User: The target is the bacterial UPF0102 protein F4X83_10150: MHCSSGTLRSGQGEPPEDSGTVNASRQRQAIGRWGEEVAARYLTVQGYTILSRNYRTPAGELDIVARDGDAIVFVEVKTRRTSSFGPPQAAVTPAKAAHIITAAQHYLQDTAQIDGDWRIDVVAIFGSPKSSPEITLIRSAVEAN
The starting minibinder is: MKLSKSIRKFKKAFLTAAAIAKEEGEEAVLEAFEYIAKNSSNPKIREFALKAAKKVIKKFEKQ

Computed backbone of the complex, before any changes:
Amino acid sequence: MHCSSGTLRSGQGEPPEDSGTVNASRQRQAIGRWGEEVAARYLTVQGYTILSRNYRTPAGELDIVARDGDAIVFVEVKTRRTSSFGPPQAAVTPAKAAHIITAAQHYLQDTAQIDGDWRIDVVAIFGSPKSSPEITLIRSAVEAN
Amino acid sequence: MKLSKSIRKFKKAFLTAAAIAKEEGEEAVLEAFEYIAKNSSNPKIREFALKAAKKVIKKFEKQ
Repeated sequence: MHCSSGTLRSGQGEPPEDSGTVNASRQRQAIGRWGEEVAARYLTVQGYTILSRNYRTPAGELDIVARDGDAIVFVEVKTRRTSSFGPPQAAVTPAKAAHIITAAQHYLQDTAQIDGDWRIDVVAIFGSPKSSPEITLIRSAVEAN
Repeated sequence: MKLSKSIRKFKKAFLTAAAIAKEEGEEAVLEAFEYIAKNSSNPKIREFALKAAKKVIKKFEKQ
């Protein structure tokens, strides 16, 4: 896997998310992959079954698709690694909600589950690959009515 | 042509997203509905989103 050549590897060991360079893009990808892995393991412990990761649709990518009981759950993974303690905009932004719901529509259509139960959850992760992450699951994050 | 239960659930979810968007301003709401109008796989949902976007534009123009 790290075969390597050229690098990298590791892609996952490259943390600074700051520069606007190619290196910064790889770091965002590595942090995203770490966050999704943490989220997938956490969701499994919570009793979800992971159905797909990084599912691509014409309307964007779904981070994690899982099943919780009879419901299909689309899980957005948000990772926060800085010292800023600011409020976790734990709710998905409106633009992001529209993207996730639209992509979910494609997934449910693609898998013939369009009439089934579904929801959108958020897993918020605070931490870095070198520390124990703090994980928060927010169920039904879009329908926080 | 009457809509399935799933289309009603999607419309409700999109309206919830729009309600959240009001807190971030009308540009966020408009962006969300325009995105849905371009990208939803269902023509009834695209039509709904387009109409909703037009309402937002009219409201914005009154300011």
How does it sit on the target?

Advisor: This helical, 63-residue binder has no reliably predicted placement. Every structure and outcome here is a computed view of the interface, with no laboratory measurement behind it. Each mutant is compared with the reference, the best design so far.

User: How does F10→V/A32→G rate for binding?

Advisor: Most likely harmful, by prediction. Neither version settles on the target, so contacts cannot explain it. Valine shrinks a side chain in the binder's first helix, and glycine may loosen the second.

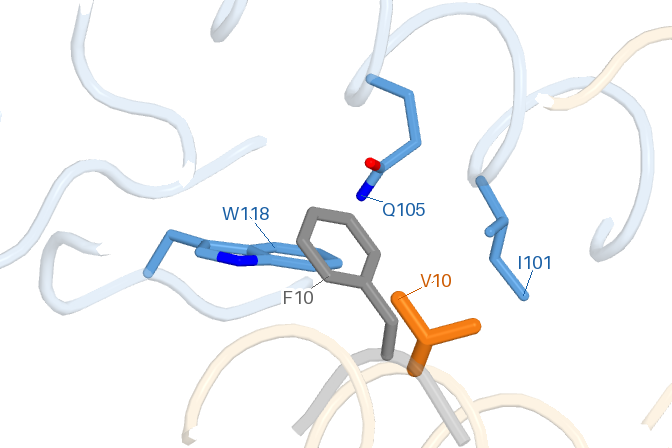
F10→V, with the old binder overlaid on the new pose, near target I101, Q105 and W118 (old side chain gray, new orange, target blue). These views use one predicted model apiece and draw its polar contacts as dashes; only those that persist from model to model count as bonds in the text.

User: Is S6→F/F14→V a stronger or weaker binder than the reference?

Advisor: Neither, it is predicted to be about on par. The first helix gains one aromatic ring and loses another, and the placement stays uncertain.

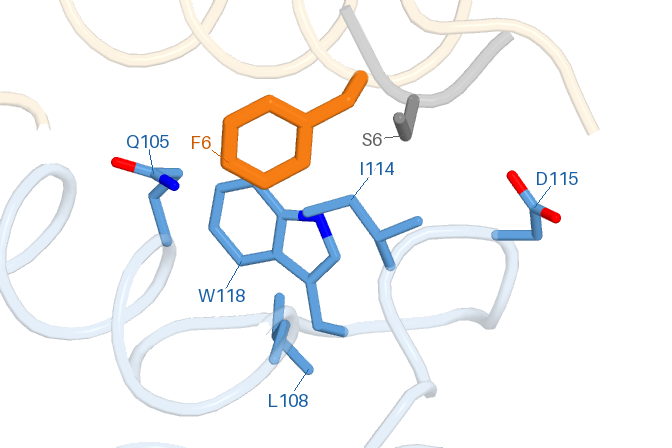
S6→F near target Q105, L108, I114, D115 and W118.

User: After F10→I/I36→M, is binding up, down or flat?

Advisor: Down, in the prediction. These substitutions keep the first and second helices hydrophobic but alter side-chain shape. There are no dependable contacts to show which one matters.

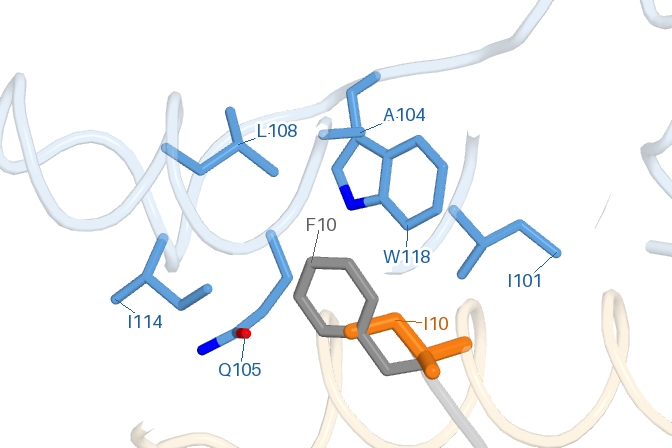
F10→I near target I101, Q105, L108 and W118.

User: Suppose F10→H were present. Would this be a poorer binder?

Advisor: Yes, it is predicted to be poorer. Histidine keeps a ring but is smaller and more polar, which may matter, though neither version has a trustworthy position on the target.

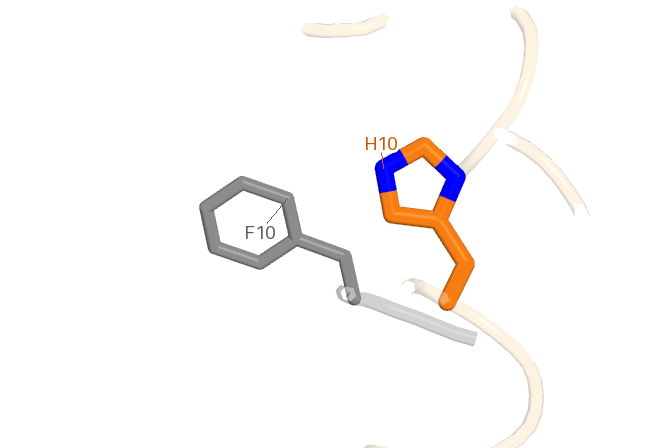
F10→H, with the old binder overlaid on the new pose and no target residue close enough to draw.

User: Does K5→A/S41→G leave binding increased, decreased or unchanged?

Advisor: Essentially unchanged, as computed. Removing a charge from the first helix and a hydroxyl from the loop after the second leaves the placement unresolved.

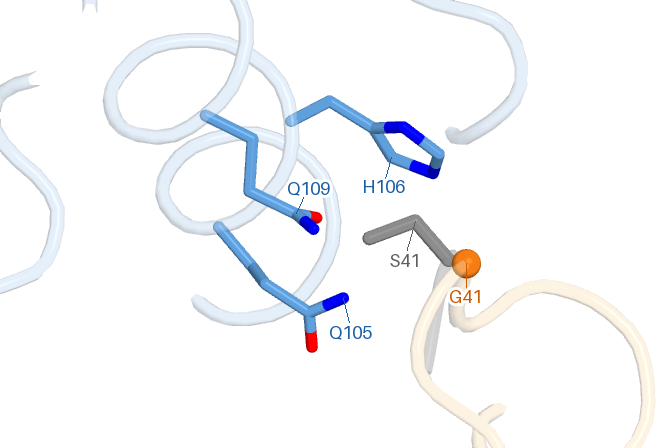
S41→G near target Q105, H106 and Q109.

User: What does Y35→F do to affinity?

Advisor: It raises the predicted affinity, and this mutant becomes the reference. The binder now adopts a definite pose, with F35 in its second helix resting against target A59, A98, H99 and T102. Only a hydroxyl is removed, so I infer that this patch suits a plain hydrophobic ring better than one with a polar tip.

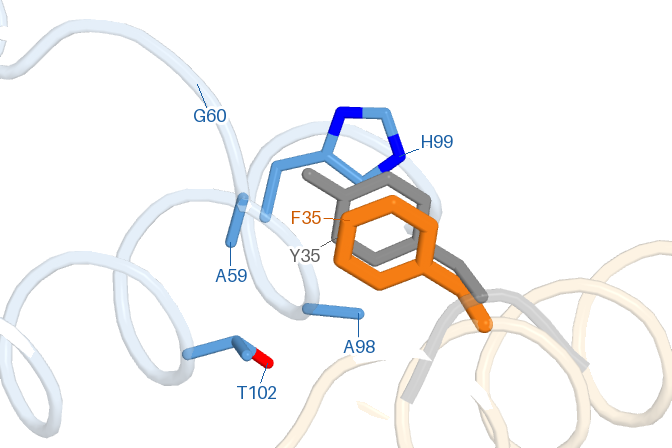
Y35→F near target A59, A98, H99 and T102.

User: How would you rate K9→Q/F10→H?

Advisor: Very harmful to predicted binding. In the reference, binder K9 lies against target W118 and A144 and hydrogen-bonds to the W118 backbone. Binder F10 nestles among target I101, Q105, L108, I114 and W118. The mutant has no dependable pose, perhaps from losing both a positive charge and hydrophobic surface.

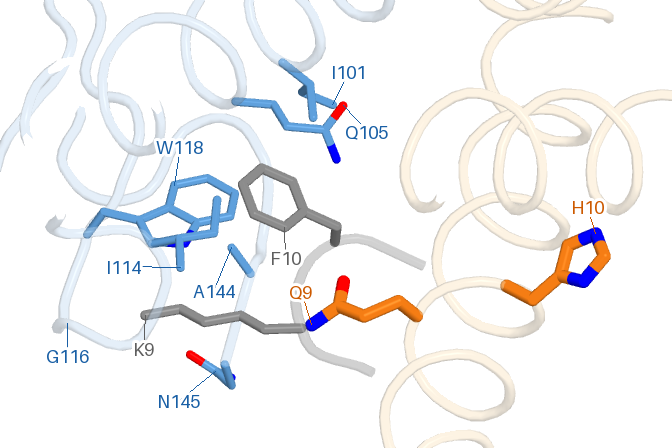
K9→Q/F10→H, overlaid on the reference pose, near target I101, Q105, W118 and A144.

User: Is K9→I/S41→I stronger or weaker?

Advisor: Weaker, according to the prediction, and its placement is uncertain. Binder S41 in the reference touches target H106 and hydrogen-bonds with Q109 and, through backbone, Q105. Isoleucine's side chain cannot hydrogen-bond at either position, but the two effects cannot be separated here.

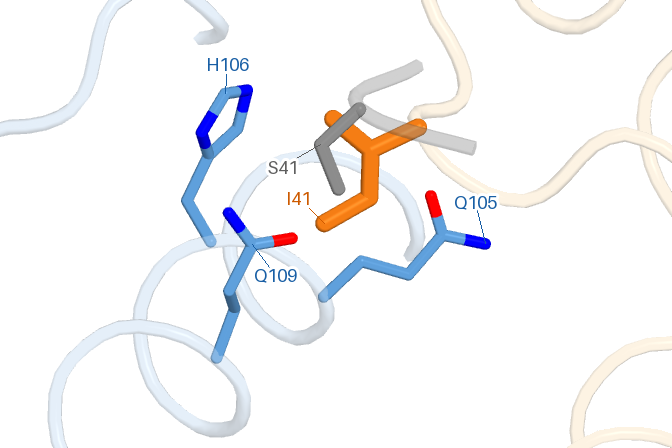
S41→I near target Q105, H106 and Q109.

User: Up, down or flat after F10→M?

Advisor: Predicted binding is sharply down, and the pose becomes unreliable. Methionine is hydrophobic too, so the hollow around target I101, L108 and W118 seems to need phenylalanine's broad, rigid ring.

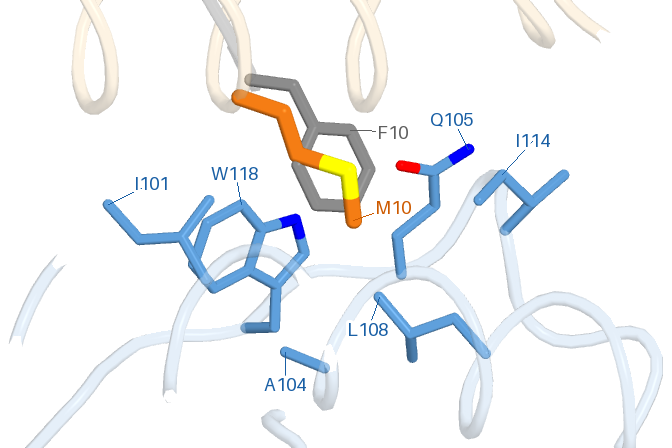
F10→M near target I101, Q105, L108, I114 and W118.

User: Would K9→I alone make a poorer binder?

Advisor: Yes, a much poorer one in the prediction, with no settled pose. A short, branched hydrocarbon presumably cannot match lysine's reach along target W118 and A144, or its bond to the W118 backbone. The contacts do not explain why the drop is milder alongside S41→I.

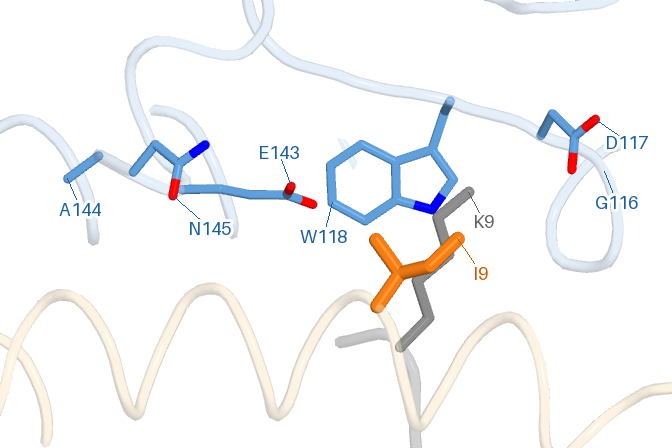
K9→I near target D117, W118 and A144.

User: How would you classify the effect of F35→Q on binding?

Advisor: Greatly decreased, as modelled. The ring that covers target A59, A98, H99 and T102 gives way to a polar amide, and the placement is lost. That fits the idea that this patch prefers a nonpolar partner.

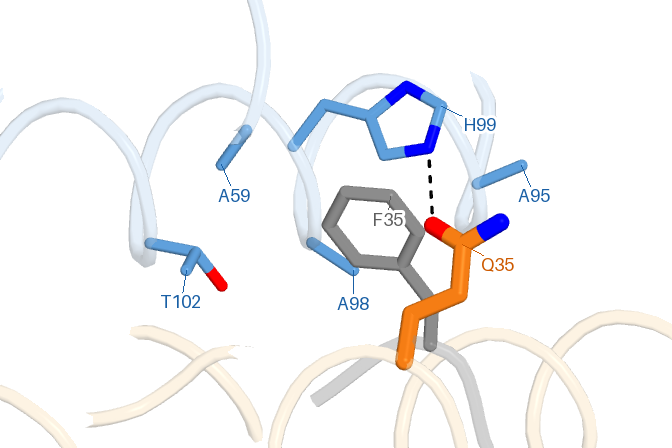
F35→Q near target A59, A98, H99 and T102.

User: What happens to affinity with K9→S/F10→K?

Advisor: Predicted affinity falls steeply, and the binder has no clear position. Serine is probably too short to reach the target's W118 backbone, while lysine brings a charge to the largely hydrophobic site of binder F10. Either could be responsible.

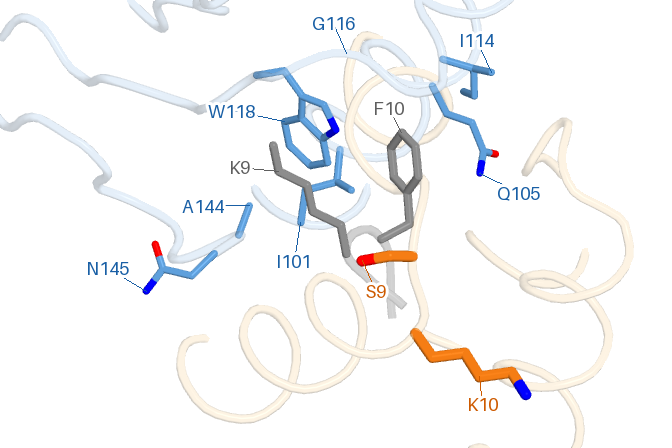
K9→S/F10→K, overlaid on the reference pose, near target I101, Q105, W118 and A144.

User: What is your rating of A21→G/F35→W?

Advisor: Likely harmful to modelled binding, with the pose again in doubt. Glycine removes the first-helix methyl group that touches target P94, and may weaken that helix. Tryptophan could be too bulky beside target A98 and H99, though this pair does not isolate it.

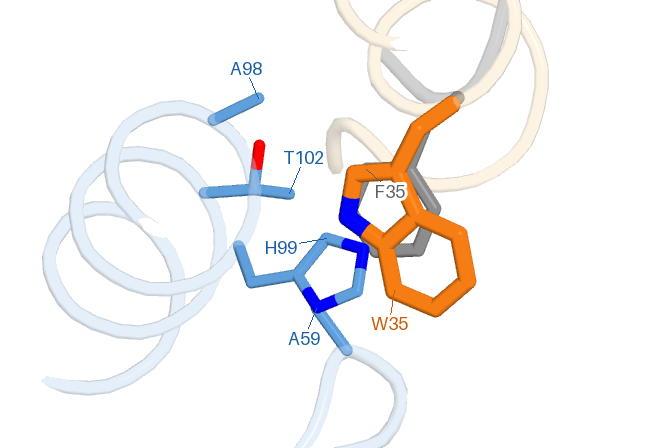
F35→W near target A59, A98, H99 and T102.

User: Is N39→D/S41→Q stronger or weaker than the reference?

Advisor: It is predicted to be far weaker, with no reliable pose. Binder N39, ending the second helix, makes a backbone hydrogen bond with target H106, while S41 bonds with target Q105 and Q109. An added negative charge or a longer side chain may upset this close polar fit.

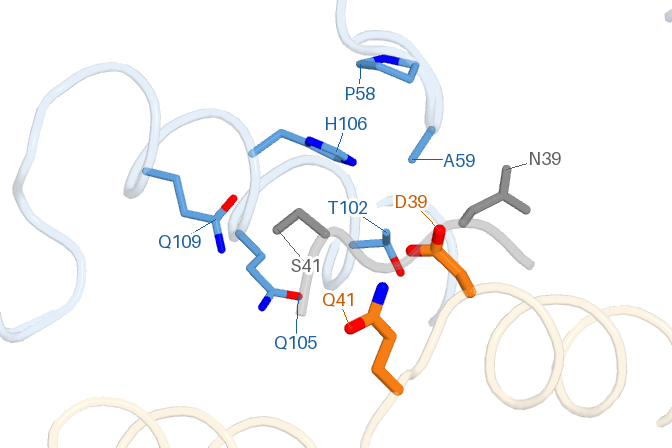
N39→D/S41→Q near target Q105, H106 and Q109.

User: Which way does binding go after A17→L/E24→A?

Advisor: Up, by prediction, and this becomes the reference, keeping F35. Both positions are in the first helix. Binder A17 touches target A97, whereas L17 meets P94, and position 24 stays against P94 but sheds its charge. A more hydrophobic surround plausibly suits the proline ring.

Elsewhere, binder I20 also reaches P94, and binder K5 and K9 gain salt bridges to target D117. Binder F10, A21 and F35 lose touch with target I114, P94 and T102, respectively. Neither substitution can take the credit alone.

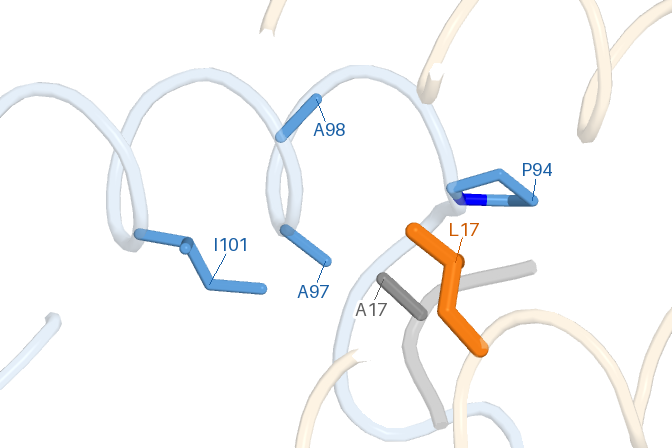
A17→L near target P94, A97, A98 and I101.

User: Suppose this reference carried F10→M. Would it bind more poorly?

Advisor: Yes, far more poorly, as computed. Binder F10 sits against target I101, Q105, L108 and W118, and with methionine the pose is again unreliable. The changes around target P94 apparently cannot make up for the missing ring.

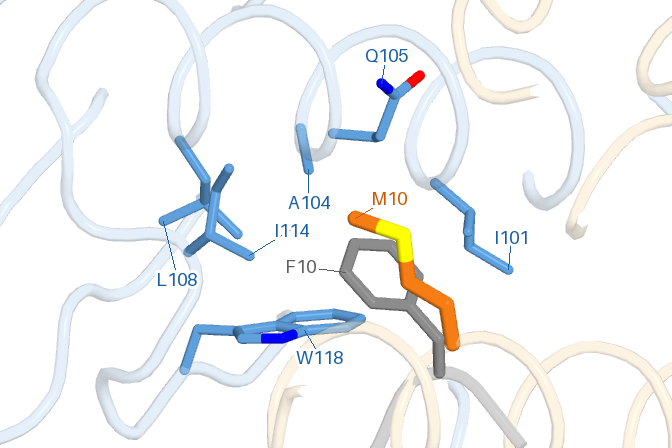
F10→M near target I101, Q105, L108 and W118.

User: With K5→R/I20→L, is binding increased, decreased or unchanged?

Advisor: Greatly increased in the prediction, making this the reference. In the first helix, R5 keeps lysine's contact and salt bridge with target D117, and L20 keeps isoleucine's contact with target P94. Binder T16 stops resting against target E143.

These contacts do not explain so large a gain. Arginine may pair better with the carboxylate, and leucine generally favors helices more than isoleucine, but both are inferences.

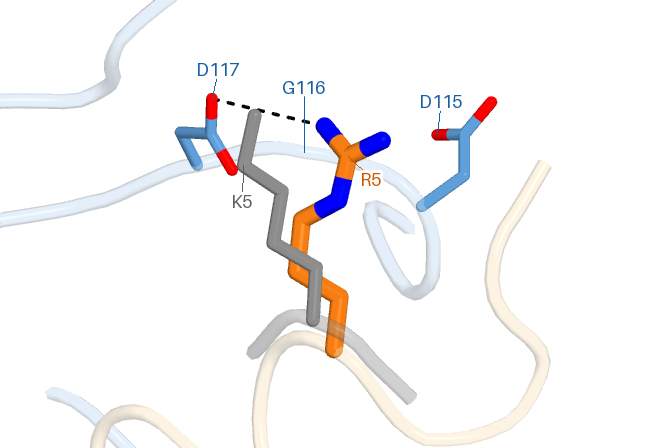
K5→R near target D115, G116 and D117.

User: What does A21→Y do to affinity?

Advisor: It reduces predicted affinity considerably. Binder A21 has no consistent target contact in this reference, while tyrosine reaches target A91, V92 and P94 and hydrogen-bonds to the V92 backbone. However, binder L20 loses target P94, and binder F10 loses target L108. The large ring may shift the first helix, costing more than its new contacts earn.

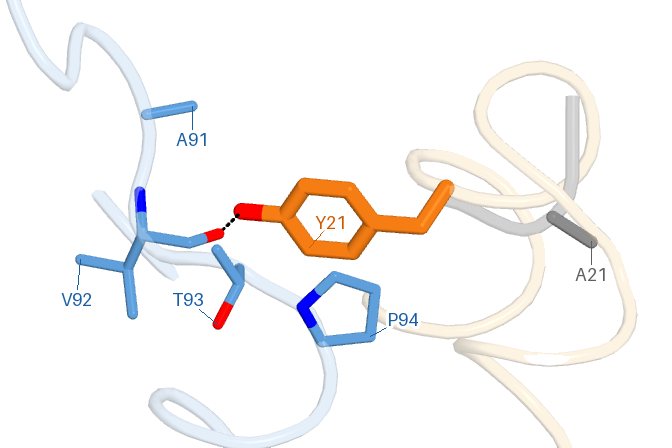
A21→Y near target A91, V92, T93 and P94.

User: How does F10→M/T16→R rate?

Advisor: Very harmful, the prediction suggests. M10 retains target I101, Q105 and W118 but misses L108. In the same helix, binder T16 lies against target V142 and hydrogen-bonds to the E143 backbone, whereas arginine only grazes those residues. F10→M is damaging by itself in earlier references, so arginine's share is unclear.

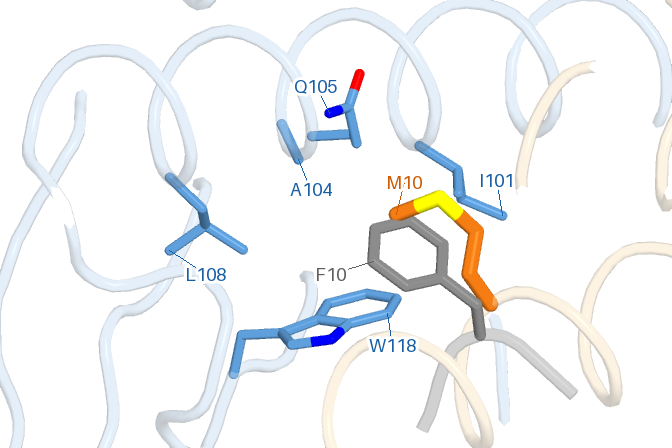
F10→M near target I101, Q105, L108 and W118.

User: Which design is best overall, and what does this target want from a binder?

Advisor: The best carries K5→R/A17→L/I20→L/E24→A/Y35→F: MKLSRSIRKFKKAFLTLAALAKEAGEEAVLEAFEFIAKNSSNPKIREFALKAAKKVIKKFEKQ
It is predicted to bind far better than the start, with a confidently modelled interface.

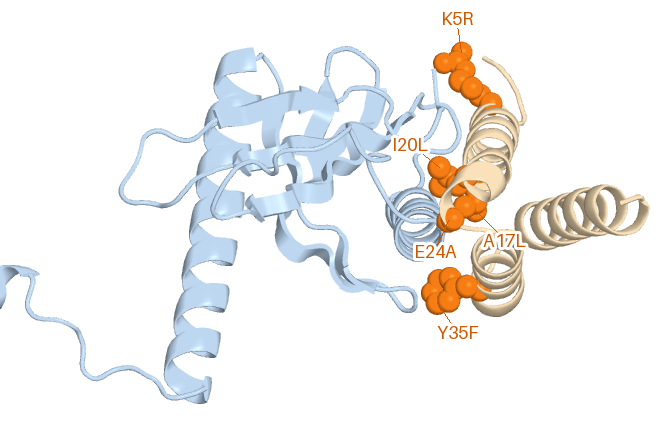
The final complex, with the target pale blue, the binder pale orange and side chains that differ from the start as orange spheres.

The predictions favor two phenylalanines on the binder: F10 against target I101, Q105, L108 and W118, and F35 against target A59, A98 and H99. They also favor aliphatic side chains around target P94, supplied by binder L17, L20, A24, A28, V29 and A32.

Near target D117 and W118, the favored design has long, positive side chains, with R5 forming a salt bridge to D117 and K9 lying along both residues. It also retains small polar ones: T16 bonds to the target's E143 backbone, and N39, S40 and S41 bond with target Q105, H106 and Q109. Support for these polar residues, and for the individual choices at 5, 17, 20 and 24, is less direct, because they only change in pairs.

The predictions argue against methionine or histidine at binder position 10, isoleucine at 9, tyrosine or glutamine at 35, and a bulky ring such as tyrosine at 21, even when it adds contacts.